Design review of a minibinder against a Marinobacter DUF4376 protein

The target is a DUF4376 domain-containing protein from Marinobacter, and the sequence used may be a single domain of it.

Target sequence: MKRSLQLNPDNRPATWAQIRERRDAHETAPIATAFGTFDCDPRSDARMAGSIELFDSLPTLQEGKLIWKRADNSFIQLTKAELEQVYAEVKTNRAARGAILHVKAEQFRQMSPAPTPAQLADLSFWLEE

The site runs along a helical stretch from target Pro42 to Ser57, continues into the loop of Leu58, Pro59 and Thr60, and takes in Trp68 on a strand. The binder is a 63-residue minibinder with two helices joined by a short loop.

Starting binder sequence: DEIEAIKRELEEVQEEQQSIQIEILSGDDDSVETLKSLFAELKSLNARYKYLEALLEEAEAAQ

Modelled complex:
Amino acid sequence: MKRSLQLNPDNRPATWAQIRERRDAHETAPIATAFGTFDCDPRSDARMAGSIELFDSLPTLQEGKLIWKRADNSFIQLTKAELEQVYAEVKTNRAARGAILHVKAEQFRQMSPAPTPAQLADLSFWLEE
Amino acid sequence: DEIEAIKRELEEVQEEQQSIQIEILSGDDDSVETLKSLFAELKSLNARYKYLEALLEEAEAAQ
Repeated sequence: MKRSLQLNPDNRPATWAQIRERRDAHETAPIATAFGTFDCDPRSDARMAGSIELFDSLPTLQEGKLIWKRADNSFIQLTKAELEQVYAEVKTNRAARGAILHVKAEQFRQMSPAPTPAQLADLSFWLEE
Repeated sequence: DEIEAIKRELEEVQEEQQSIQIEILSGDDDSVETLKSLFAELKSLNARYKYLEALLEEAEAAQ
């Protein structure tokens, strides 16, 4: 029995280039914190670091809080201490996740067959075990 | 006079600070480099504001 030609590239084992591309895309996925999930791309990092440094000079709402937009587009009011905690958690959790992603990419590279692009698109697939 | 000139300059610095703060918090298209430049400019304006406050205090004390 011949198998039909596969026309959907998501069903074929991923190439090393596809594995690396997905690893890099997942590396900046939003990060969960005690205050919700936040963006962690370089722009968001620059805004957060600078906002902490100059917090007292920024427009704030009453009670010394700054409005911040979370990754799900919800808004939260944060004190300086709370923003510092968010930033510390984002940096720590991104670094830890990045280490896992790099180890998993090498493991997937060695698999026969390698995972499919559809499997690699799912961040939780990388974080299993 | 000298005191009123200092007060006017303080108001102008505050307006600049506020404009930059708004861009930092709500500028959707700013690059990372632009954001870093805006924070650096704001830091410089904060230092200028403190200088003008000290100058005003000295000028008022000399009256």

All structures here are computed models, and every binding outcome is a prediction drawn from them, not a measurement. Each design is compared with its parent, the best design up to that point.

The first design makes S31D in the binder's loop, where Ser31 has no steady contact with the target. If this edit is applied, binding is predicted to go down. The model no longer places the binder with confidence, a result the contacts do not explain. The edit is dropped.

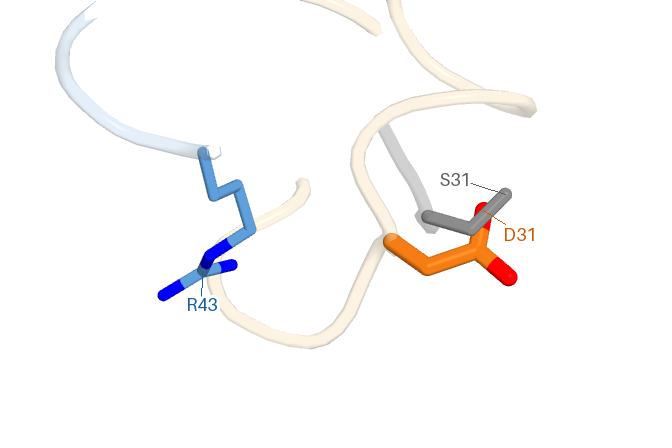
S31D beside target Arg43, with the old side chain in gray, the new one in orange and target residues in blue. These views use one predicted model apiece and draw its polar contacts as dashes; only those that persist from model to model count as bonds in the text.

F39S changes a residue on the binder's second helix whose ring rests against target Arg47, Gly50, Ser51 and Leu54. The computed call is unfavorable, and no reliable complex emerges. Glycine leaves an open patch on a helix surface, which a ring can cover and a small polar serine probably cannot. Phe39 stays.

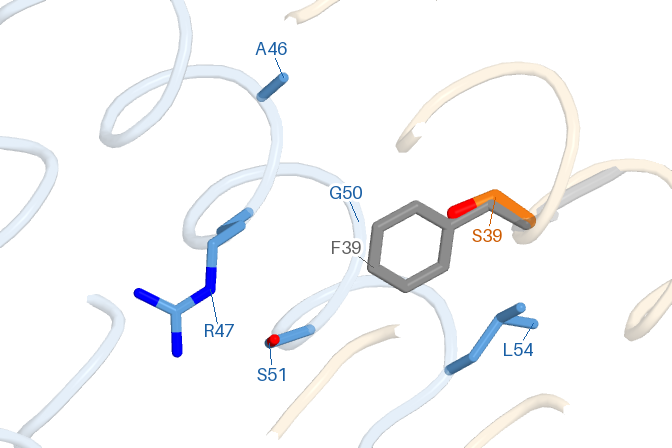
F39S laid onto the parent's pose, with target Ala46, Arg47, Gly50, Ser51 and Leu54.

D29W replaces a loop aspartate that only grazes target Arg43. Upon this edit, the complex is predicted to form less readily, and its arrangement becomes uncertain. Losing a negative charge near arginine or forcing bulk into a short loop could be responsible. The parent is kept.

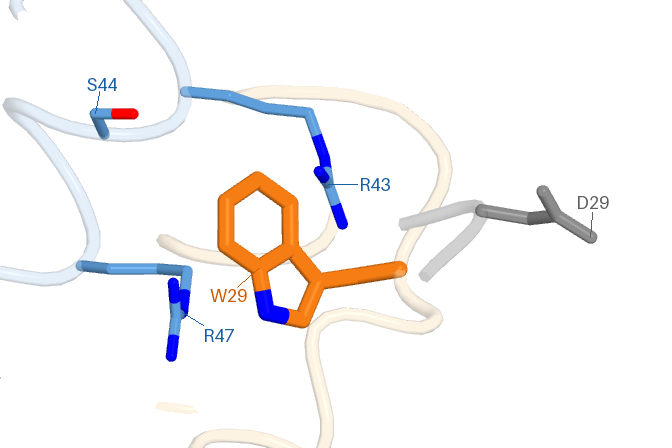
D29W laid onto the parent's pose, with target Arg43, Ser44 and Arg47.

L42I alters a second-helix leucine that lies against target Leu54. The predicted outcome is a loss of affinity, with no dependable docking. Isoleucine is the same size but branches closer to the backbone, so it may fit this spot poorly. Leu42 is retained.

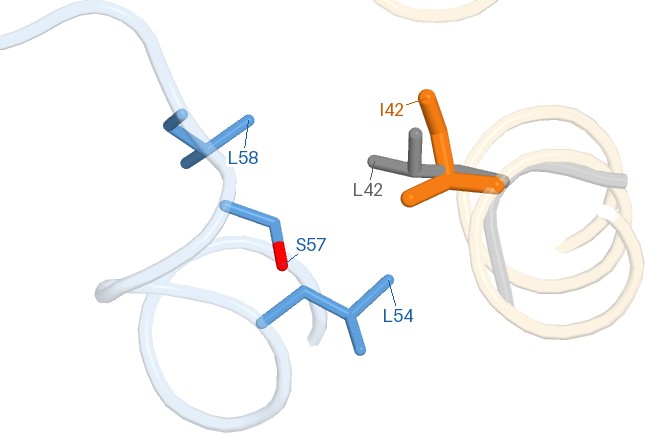
L42I laid onto the parent's pose, with target Leu54, Ser57 and Leu58.

S31Q returns to the loop serine that makes no lasting target contact. Assuming the binder acquires it, the complex is expected to be less stable, and again the placement is uncertain. Since both a charged and a neutral replacement fare worse, serine may help shape the binder's own turn. It stays.

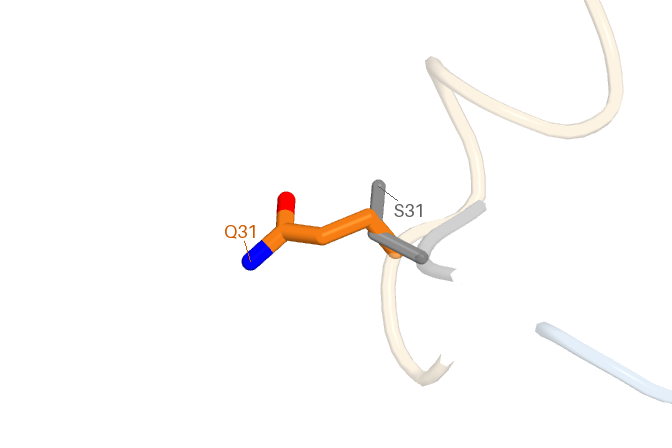
S31Q, with no target residue close enough to be drawn.

L35I edits a second-helix leucine that leans on target Arg43. With it applied, predicted binding goes up by a large margin. Ile35 meets target Ala46 and Arg47 as well as Arg43. Elsewhere, binder Gln18 reaches target Pro59, Gln21 reaches Thr60, and the Gly27 backbone hydrogen-bonds to Arg47, while Phe39 loses touch with Leu54. The branched side chain likely sits better against the target helix and reseats the whole binder. This design becomes the parent.

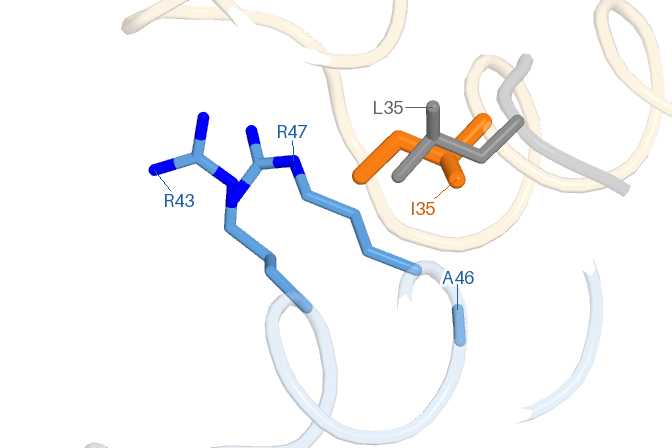
L35I with target Arg43, Ala46 and Arg47.

V32I adds a carbon to the valine near the start of the second helix, which contacts target Pro42 and Arg43. The predicted effect is unfavorable. Ile32 keeps the same partners, and binder Leu25 gains contact with target Trp68, so the contacts offer no clear reason; there may be little room for extra bulk. Val32 stays.

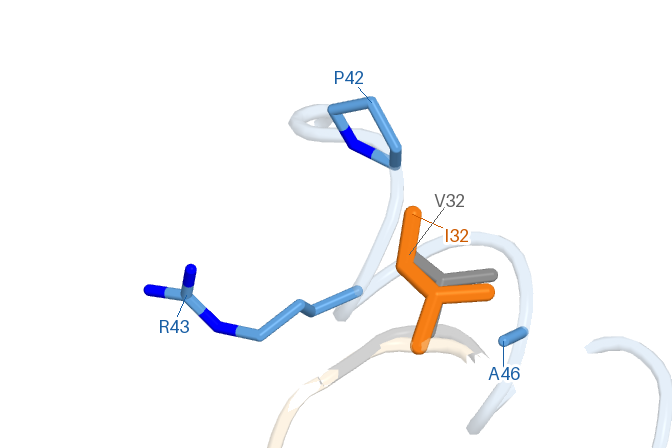
V32I with target Pro42, Arg43 and Ala46.

Q18L + L25F changes two first-helix residues: Gln18 rests on target Pro59, and Leu25 only brushes Thr60 and Trp68. With the pair, the modelled complex forms more readily. Leu18 is only lightly in touch with Pro59 and Thr60, Phe25 settles against Arg47 and Trp68, and the hydrogen bond from binder Gly27 to Arg47 is lost. An aromatic ring suits arginine and tryptophan neighbors and may account for the gain, but neither edit is tested alone. Both are carried forward.

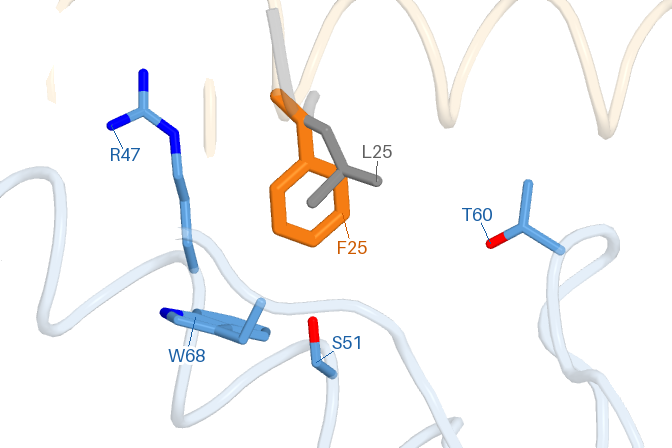
L25F with target Arg47, Ser51, Thr60 and Trp68.

K36H swaps a second-helix lysine that just skims target Ala46. The prediction is essentially no change in affinity. His36 is just as distant a partner, which suggests this position lies at the rim of the interface. The parent keeps Lys36.

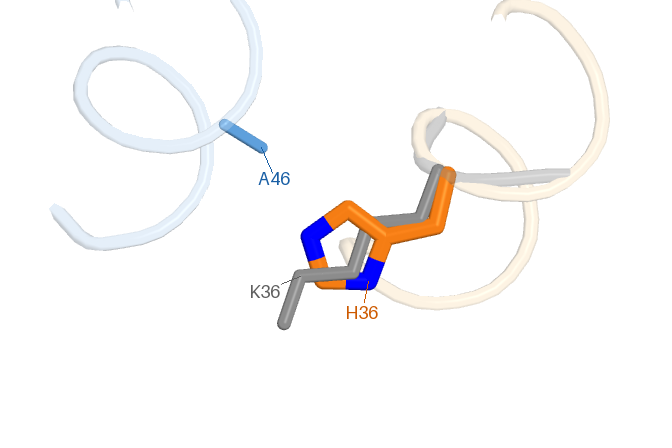
K36H with target Ala46.

D30L replaces a loop aspartate that has a backbone hydrogen bond to target Arg43. Assuming this edit, the complex is expected to be about as stable as before. Leu30 lightly touches Arg43 and Arg47, and the backbone bonds from binder positions 27, 28 and 30 to Arg43 disappear. The contacts do not explain why this costs so little. The edit is not adopted.

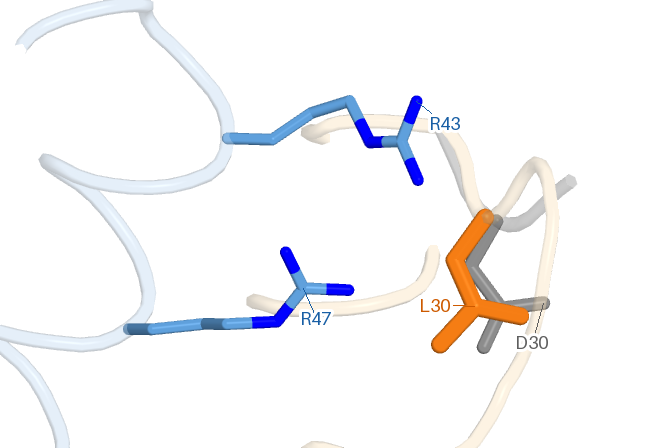
D30L with target Arg43 and Arg47.

N46V acts further along the second helix, where Asn46 hydrogen-bonds to target Ser57. If it is applied, predicted binding goes up. Val46 sits against Ser57 without that bond. An exposed hydrogen bond competes with water and often contributes little, so a compact nonpolar contact may be worth more here. The edit joins the parent.

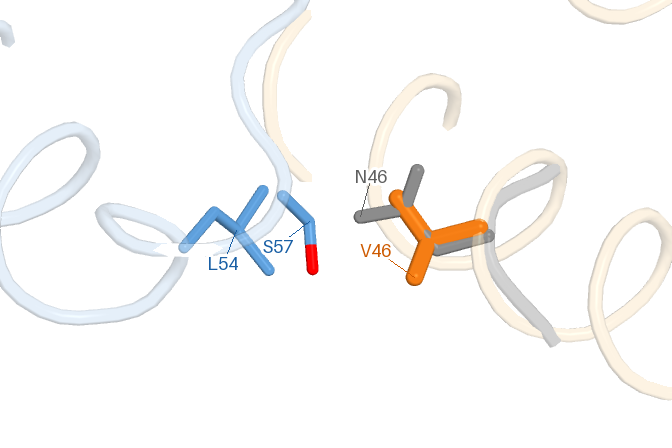
N46V with target Leu54 and Ser57.

D30L + V32L combines edits at Asp30, which in this parent only grazes target Arg43, and Val32, which contacts Pro42 and Arg43. The computed call is unfavorable. Leu30 makes a backbone hydrogen bond to Arg43, but Leu32 touches only Pro42. Binder Ile35 loses target Ala46, while Gln17 gains Pro59. Given the neutral D30L and the poorer V32I, a larger residue at 32 is the likelier cause, though V32L is never isolated. Neither edit is kept.

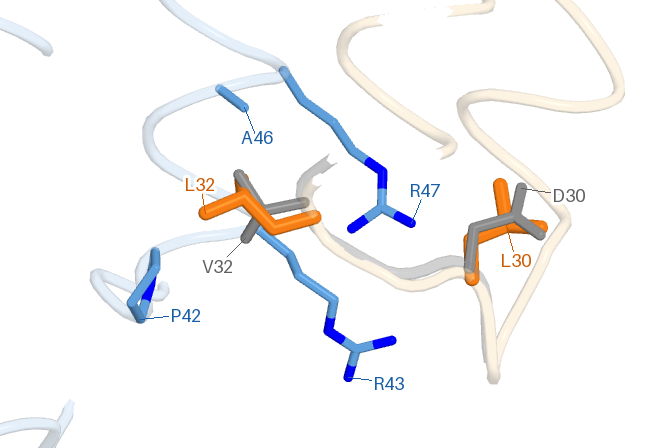
V32L and D30L with target Pro42, Arg43, Ala46 and Arg47.

I24Q changes a residue late in the first helix whose backbone hydrogen-bonds to target Arg47. Upon this edit, the complex is predicted to form far less readily, and the model cannot settle on a placement. Glutamine could make the same backbone bond, so the nonpolar side chain probably matters, perhaps by holding this end of the binder in shape. Ile24 stays.

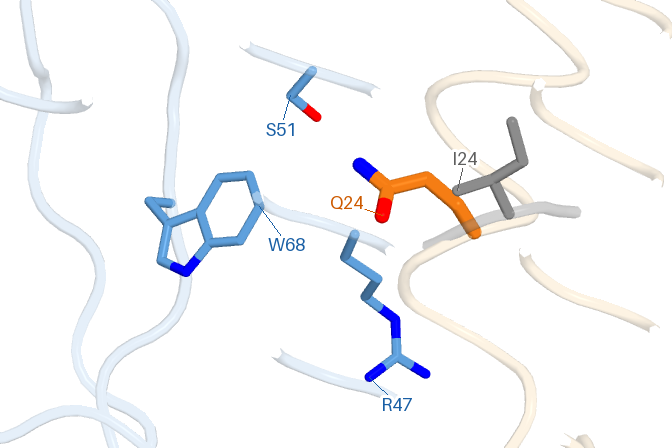
I24Q with target Arg47, Ser51 and Trp68.

Q21L replaces a first-helix glutamine that lies against target Leu58, Pro59 and Thr60 and hydrogen-bonds to Thr60, including its backbone. The predicted outcome is a gain of affinity. Leu21 keeps Leu58 and Pro59 and gives up Thr60. Binder Gln14 and Gln17 now reach Pro59, and binder Leu42 reaches Leu58. This largely nonpolar loop seems to reward close hydrophobic contact more than hydrogen bonding. The design becomes the parent.

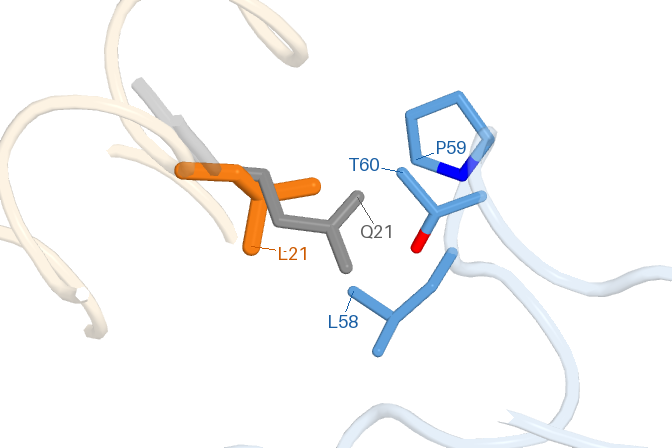
Q21L with target Leu58, Pro59 and Thr60.

L42F + K43E edits neighbors on the second helix. Leu42 contacts target Leu54 and Leu58, while Lys43 forms a salt bridge with Glu53 and lies along Leu54. Assuming both edits, the modelled complex is less stable. Phe42 shifts to Ser57, Leu58 and Pro59, and Glu43 stays on Leu54 but puts a negative charge beside Glu53. Binder Phe39 regains Leu54, and Gln17 loses Pro59. Charge repulsion is a plausible cause, but the larger ring may share the blame. Both edits are dropped.

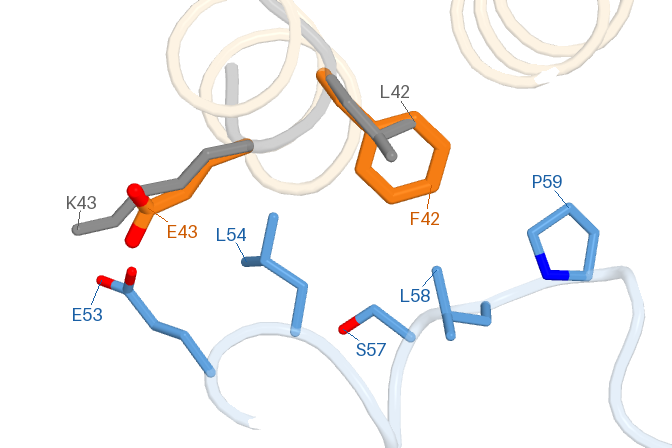
L42F and K43E with target Glu53, Leu54, Ser57, Leu58 and Pro59.

F39V revisits the ring that covers target Arg47, Gly50 and Ser51. If it is applied, predicted binding falls sharply, and no trustworthy complex is found. Nonpolar valine and polar serine both fare worse, so the position appears to need the reach and flat face of the ring. Phe39 stays.

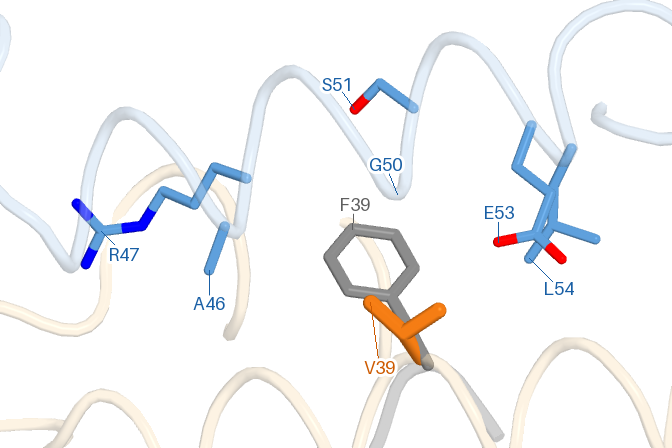
F39V with target Ala46, Arg47, Gly50, Ser51, Glu53 and Leu54.

The best design overall carries Q18L + Q21L + L25F + L35I + N46V. It is predicted to bind far better than the starting binder, and its interface is modelled with confidence.

Final binder sequence: DEIEAIKRELEEVQEEQLSILIEIFSGDDDSVETIKSLFAELKSLVARYKYLEALLEEAEAAQ

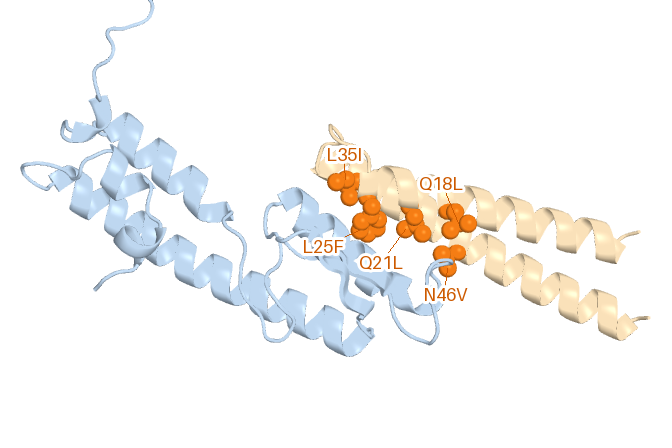
The whole final complex, with the target in pale blue, the binder in pale orange and side chains that differ from the start as orange spheres.

Against this target, the predictions favor closely fitted nonpolar side chains along the helix of the site: binder Val32 at target Pro42 and Arg43, Ile35 at Arg43, Ala46 and Arg47, Phe39 over Gly50, Leu42 at Leu54 and Leu58, and Val46 at Ser57. On the binder's first helix they favor Leu21 against target Leu58 and Pro59, isoleucine at 24 and, as a pair, Leu18 by Pro59 with Phe25 against Arg47 and Trp68. Binder Lys43 offers target Glu53 a complementary charge, and the binder's loop offers backbone hydrogen bonds to Arg43. Positions 30 and 36 tolerate the single edits tried.

The predictions argue against a small residue at binder position 39, glutamine at 24, extra bulk at 32, tryptophan at 29 and replacing Ser31 or Leu42, and probably against an acid facing target Glu53. Shape needs checking at each position, since the same leucine-to-isoleucine edit is predicted to help greatly at 35 and to hurt at 42.